Editing a nanobody against a PadR family regulator

A tryptophan sits on one of the target's helices, in a site it shares with leucines and charged side chains. The target is a PadR family transcriptional regulator from Clostridia, possibly just one domain of it, and the binder is a nanobody. All structures here are modeled, so every effect on binding is a prediction, not a measurement.

Target sequence: MDHGSGHRHGDCKCAGAPMERFVQPCLLLLLHRQSTHGYDLIHSLEEFGFTDNEADPGTVYRNLRRMEEEGLVSSRWETGGGGPAKRLYRLTPEGEELLHAWAESVEHNKQRLENFLSRYRREFNTGG

Starting nanobody: EVQLVESGGGLVQAGGSLRLSCVASGIIDDNDYLAWYRQPPGNERDWVATIFNSFKKYADSVKGRFTVSRDNAKNTLYLQMNSLEPEDTATYYCWDYFNDIWGQGTLVTVSS

Predicted structure:
Amino acid sequence: MDHGSGHRHGDCKCAGAPMERFVQPCLLLLLHRQSTHGYDLIHSLEEFGFTDNEADPGTVYRNLRRMEEEGLVSSRWETGGGGPAKRLYRLTPEGEELLHAWAESVEHNKQRLENFLSRYRREFNTGG
Amino acid sequence: EVQLVESGGGLVQAGGSLRLSCVASGIIDDNDYLAWYRQPPGNERDWVATIFNSFKKYADSVKGRFTVSRDNAKNTLYLQMNSLEPEDTATYYCWDYFNDIWGQGTLVTVSS
Repeated sequence: MDHGSGHRHGDCKCAGAPMERFVQPCLLLLLHRQSTHGYDLIHSLEEFGFTDNEADPGTVYRNLRRMEEEGLVSSRWETGGGGPAKRLYRLTPEGEELLHAWAESVEHNKQRLENFLSRYRREFNTGG
Repeated sequence: EVQLVESGGGLVQAGGSLRLSCVASGIIDDNDYLAWYRQPPGNERDWVATIFNSFKKYADSVKGRFTVSRDNAKNTLYLQMNSLEPEDTATYYCWDYFNDIWGQGTLVTVSS
């Protein structure tokens, strides 16, 4: 009997994805709601349950840079109020298209996980 | 572990065409987020194209000339490059977002 695999639940297709890959779709979702400054995006990601290591400022700004390069978000400098200039990010139409593609992916993964749990419950006779 | 191997690069005259392939060592499907990047000589790596489920997007510099696609039965990502220009000269890489894995690259040289 093999007790040792700490990664049997970590199979890419079965156990779900590392939270780090979800930084991008969560940023797209937040920007769909409203245009937002980078600092506020970092704060809002913490509310999705990311750890500090998963959604640190470096990771978030690296994702924003990549998304802007790919035309998924755009930004402009916002001045006023007497403070330093801040970048305001907004979702582009192509970014919204990608957000819908992410929703398809997340739904697919959710259904695979629910299929596993349904089979588990039948094996251990917990729901009937 | 997924590994990516590009092929199909070479020397081509301006106006010509090439198809690049990126073969994955593991199973890929529509839910994999895959991209092509290129690195011109002496320059930074630039994004070229992305494919993920129903989503495809291209850099402005290649739009209308390049087409990204995949064949899941062959675990292969493709980049069809038409109407090539000398500015398309670069090493082309495929990238797997979820695993953060790059291929070794394949060199495309477009002569005038």

Numbering is sequential along each chain, not by an antibody scheme. Every edit is made to the running best, initially the starting nanobody.

1. Binder Phe98, in CDR3, rests against the target's Arg21 and Trp102. What is the predicted effect of F98D on binding? Positive. Aspartate gives up Trp102 but forms a salt bridge with Arg21, whose charge probably favors an acidic partner. Binder Asn31 also gains a backbone hydrogen bond to Arg21. This variant becomes the running best.

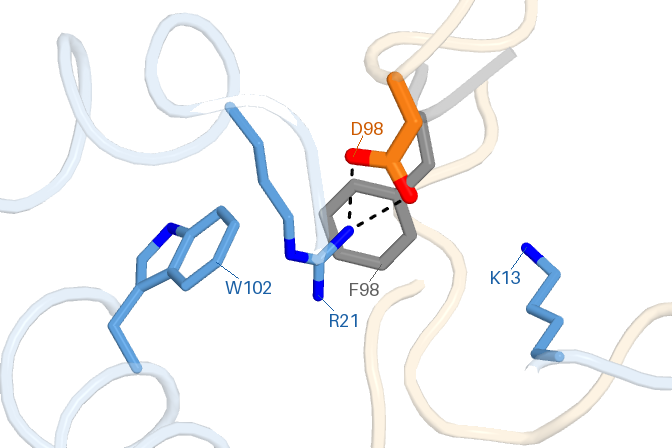
F98D near target Arg21 and Trp102, with the old side chain gray, the new one orange and target residues blue. Each close-up shows one of several predicted models, with close polar atoms joined by dashes; the discussion ignores those that don't recur across predictions.

2. Binder Tyr97, in CDR3, hydrogen-bonds to the target backbone at Arg21 and Gln24 and packs against both, as well as Arg66 and Trp102. Does predicted binding get worse or better with Y97H? Worse, most likely. Histidine keeps only Trp102, apparently too short to reach the rest.

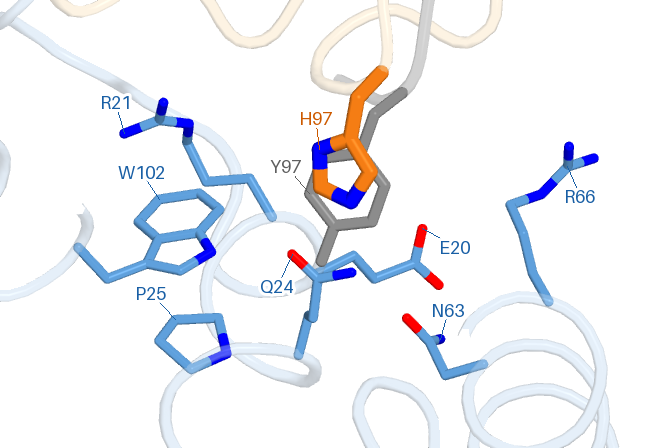
Y97H with target Arg21, Gln24, Arg66 and Trp102.

3. Binder Asn31, in CDR1, hydrogen-bonds to target Arg21 and Ser105, Tyr97 lies against Trp102 and its neighbors, and Asp98 pairs with Arg21. Say whether N31Q+Y97D+D98E hurts or helps modeled binding. It hurts badly. Gln31 keeps the bonds and Glu98 the salt bridge, while Asp97 trades all of tyrosine's contacts for a salt bridge with target Arg66. That trade is the likeliest cause, though it is not isolated.

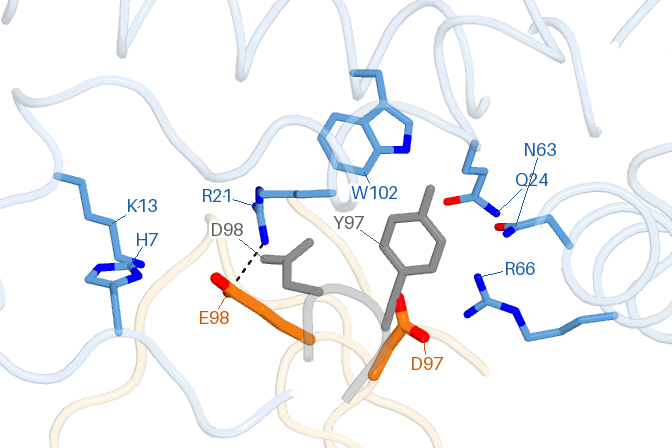
Y97D and D98E with target Arg21, Arg66 and Trp102.

4. In CDR1, binder Ile27 touches target Asp11, and Tyr33 packs against Gln24 and Leu98. Both Tyr33 and CDR2's Thr50 hydrogen-bond to target Glu70. Would I27V+Y33V+T50Y be expected to help or hurt the interaction? Hurt, by a lot. Val27 has no lasting contact, Val33 meets only target Trp102, and Tyr50 lies on Leu72 and Leu98. Losing the hydroxyl bonds to Glu70 may outweigh the new packing.

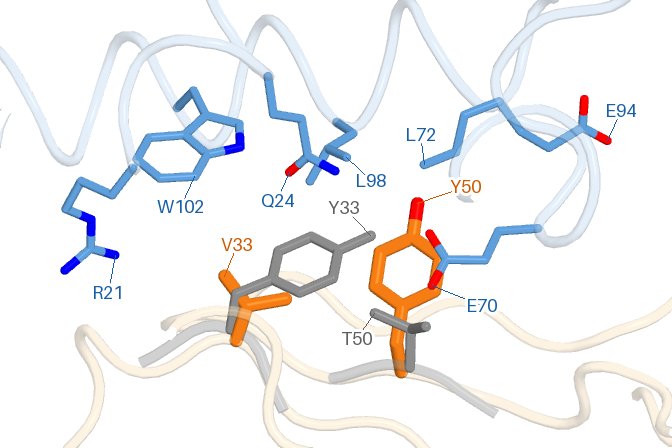
Y33V and T50Y with target Gln24, Glu70, Leu98 and Trp102.

5. Binder Tyr97 still spans target Arg21, Gln24, Arg66 and Trp102. What does Y97G do to predicted binding? The effect is negative. Glycine holds no steady contact, suggesting again that this spot needs a large side chain.

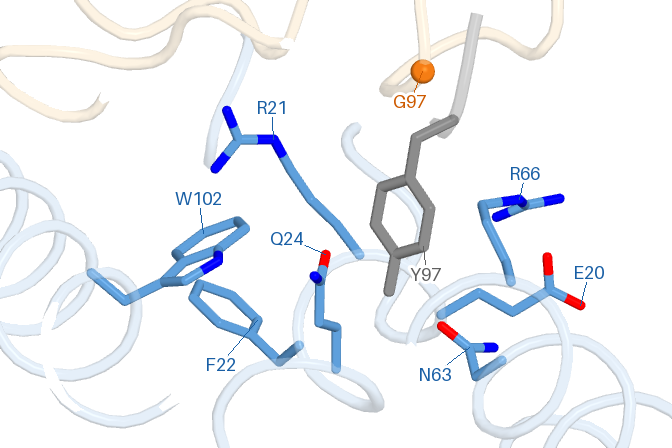
Y97G with target Arg21, Gln24, Arg66 and Trp102.

6. Binder Asn53, in CDR2, only grazes target Ala101 and Ser105. Is modeled binding worse or better with N53R? Better, most likely. Arginine lies along the target helix at Ala101, Glu104 and Ser105 and forms a salt bridge with Glu104, so both length and charge seem useful. The edit joins the running best.

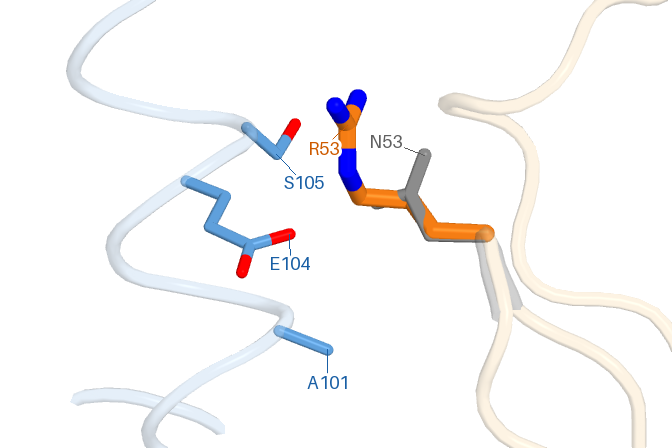
N53R by target Ala101, Glu104 and Ser105, with the old binder overlaid on the new pose.

7. In CDR2, binder Thr50 bonds to target Glu70, Phe52 covers Leu98, Ala101, Trp102 and Ser105, and Phe55 covers Leu72, Glu97 and Leu98. Say whether T50V+F52V+F55H hurts or helps in the prediction. It hurts greatly. No reliable binding arrangement emerges, so there are no contacts to explain the result. Removing a hydroxyl and shrinking two hydrophobic side chains may be too much at once.

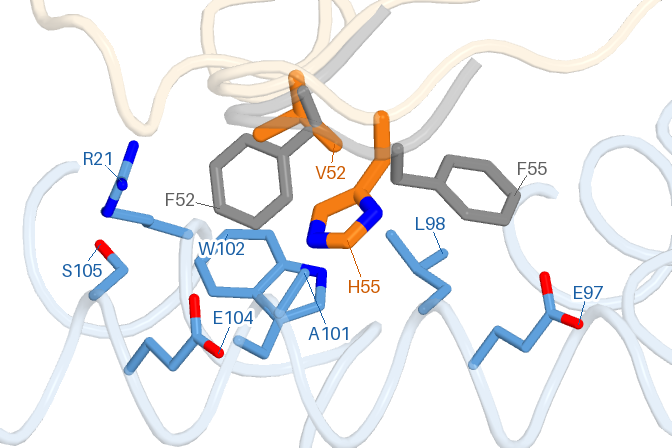
F52V and F55H near target Leu98, Ala101 and Trp102, with the variant overlaid on the earlier pose.

8. Binder Arg53 lies along target Ala101 and Ser105 and pairs with Glu104. Would R53F help or hurt the computed interaction? Hurt. The ring touches Glu104 and Ser105 but cannot form the salt bridge, which suggests that bulk alone is not enough.

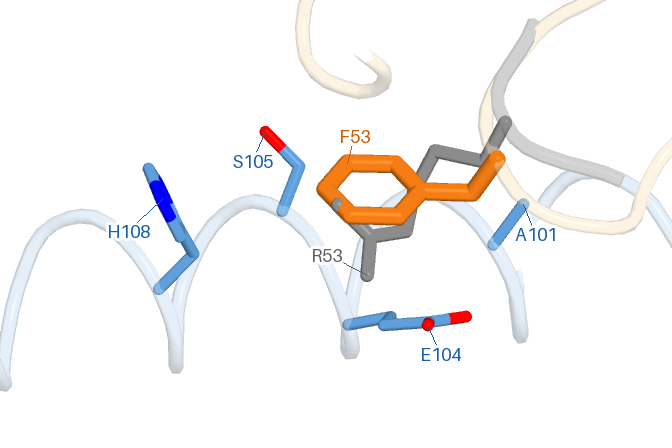
R53F with target Ala101, Glu104 and Ser105.

9. Binder Asn31 bonds to target Arg21 and Ser105, and Phe52 covers the patch around Trp102. Lys57, in CDR2, bonds to the target backbone at Glu70 and touches Gly71 and Glu94. What is the expected effect of N31D+F52L+K57T on binding? Positive. Asp31 keeps its bonds and adds one to target His108, Leu52 retains Leu98, Ala101 and Trp102, and Thr57 makes little contact. Binder Tyr33 also gains a hydrogen bond to target Arg66. The added bonds may explain the gain, but no edit can be credited alone. All three enter the running best.

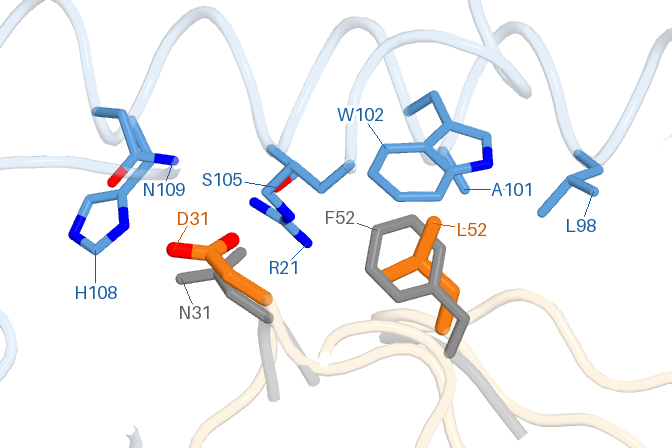
N31D and F52L with target Leu98, Trp102, Ser105 and His108.

10. Binder Asp31 bonds to target Ser105 and His108, and through its backbone to Arg21. Does D31Y make predicted binding worse or better? Worse, most likely. Tyrosine packs on Glu104, Ser105 and His108 and makes a backbone bond with Ser105, but loses the bonds to Arg21 and His108. A compact polar group seems to fit better.

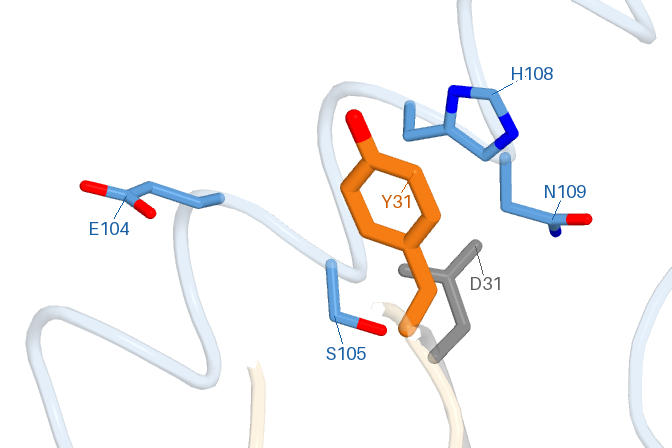
D31Y with target Glu104, Ser105 and His108.

11. Binder Asp96, in CDR3, has no lasting contact with the target. Say whether D96T hurts or helps modeled binding. Neither. Threonine also stays clear, so there is probably little to gain or lose. The running best keeps aspartate.

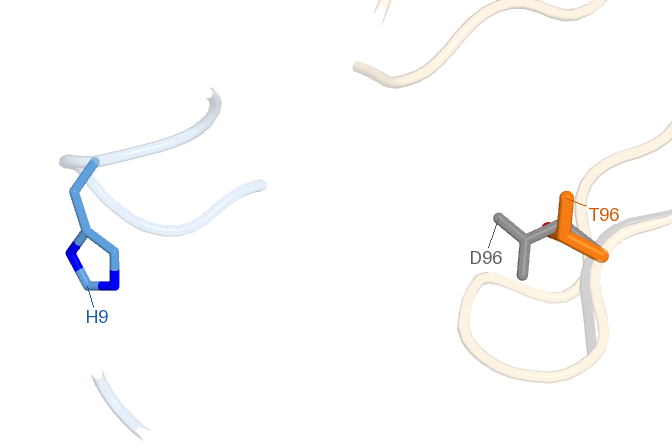
D96T with target His9.

12. Binder Thr57 just brushes target Glu70 and Glu94. Would T57Y help or hurt the predicted interaction? Hurt, and sharply. Tyrosine packs on target Leu72 and Glu94, but binder Tyr33 loses its bonds to Gln24 and Arg66. The ring may nudge the binder out of position.

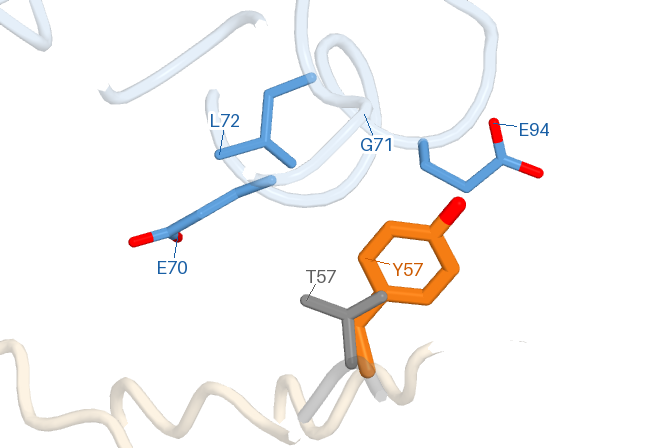
T57Y with target Glu70, Leu72 and Glu94.

13. Binder Tyr33 bonds to target Gln24, Arg66 and Glu70, Phe55 covers Leu72 and Leu98, and Tyr97 reaches from Arg21 to Trp102. What is the computed effect of Y33D+F55K+Y97M on binding? Strongly negative. The binder settles differently, with Asp33 on target Tyr39, Lys55 paired with Glu46, and Met97 on Pro57 and Tyr61. Losing three rings together probably leaves too little to hold the original placement.

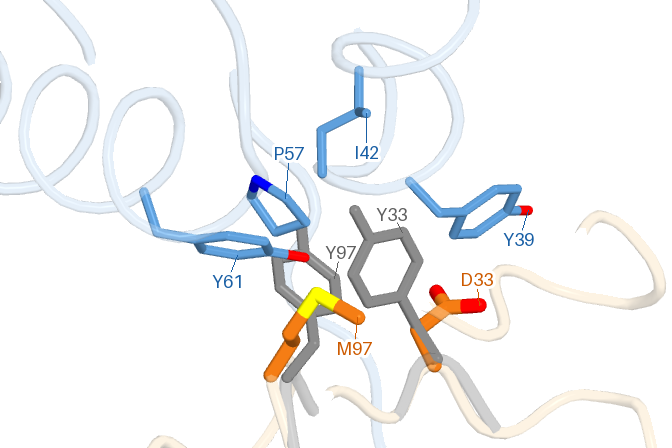
Y97M and Y33D by target Tyr39, Pro57 and Tyr61, with the old binder overlaid on the new pose.

14. Binder Tyr33 and Phe55 both touch target Leu98, Tyr33 also bonds to Gln24, Arg66 and Glu70, and CDR3's Trp95 lies on Arg66. Is predicted binding worse or better with Y33F+F55H+W95F? Much worse, most likely. The model finds no dependable placement, leaving the cause open. All three remain aromatic, so a ring alone apparently does not suffice at every position.

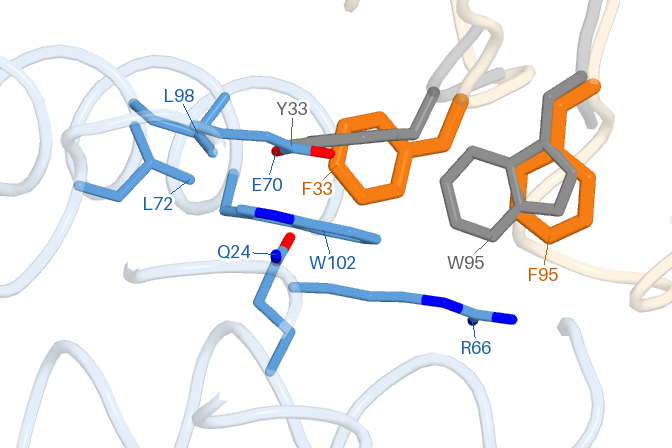
Y33F and W95F with target Gln24, Arg66 and Glu70.

15. Binder Asp32, in CDR1, paired with target Lys13 at the start but has no steady partner in the running best. Say whether D32E hurts or helps expected binding. Neither. Glutamate keeps the charge and finds no partner either, and aspartate stays.

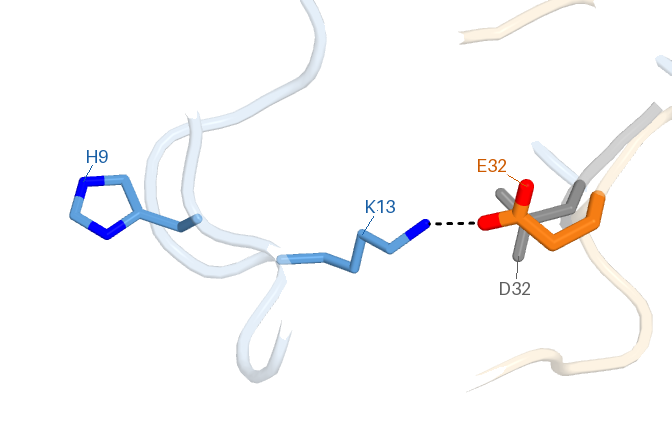
D32E with target His9 and Lys13.

16. Besides its hydrogen bonds, binder Tyr33 packs against target Gln24, Leu98 and Trp102. Would Y33E help or hurt the modeled interaction? Hurt. Glutamate bonds to Gln24 and Trp102 and forms a salt bridge with Arg66. However, it loses the ring's packing and brings negative charge close to target Glu70, which plausibly costs more.

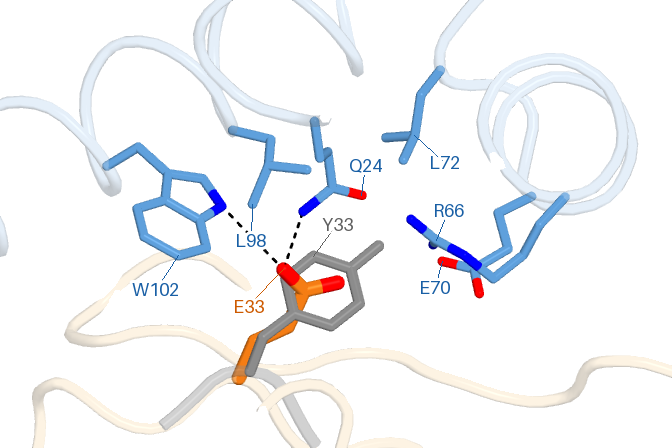
Y33E with target Gln24, Arg66, Glu70 and Trp102.

The best design overall is variant 9, carrying N31D+F52L+N53R+K57T+F98D. It is predicted to bind far better than the start, with a confidently modeled interface.

Final nanobody: EVQLVESGGGLVQAGGSLRLSCVASGIIDDDDYLAWYRQPPGNERDWVATILRSFKTYADSVKGRFTVSRDNAKNTLYLQMNSLEPEDTATYYCWDYDNDIWGQGTLVTVSS

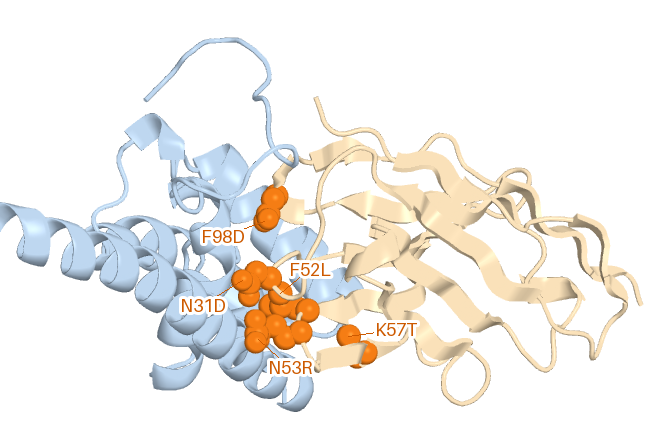
The final complex, with the target pale blue, the binder pale orange and the changed side chains as orange spheres.

For this target, the predictions favor tyrosines at binder positions 33 and 97, where a ring can pack against target Trp102 and a hydroxyl can reach polar partners. They also favor hydrophobic cover of target Leu98, supplied by binder Leu52 and Phe55, although those positions were only edited in combination. Binder Tyr37 and Thr50 hydrogen-bond to target Glu70, and Trp47 and Trp95 pack against the same helix.

Around this core, the predictions favor matched charges and polar groups: binder Asp98 for target Arg21, Arg53 for Glu104, and a compact residue such as Asp31 for Ser105 and His108. The edits tried at binder positions 32 and 96 make little difference. The models argue against shrinking either central tyrosine, putting an acid near target Glu70, or placing a bulky ring at binder position 31, 53 or 57.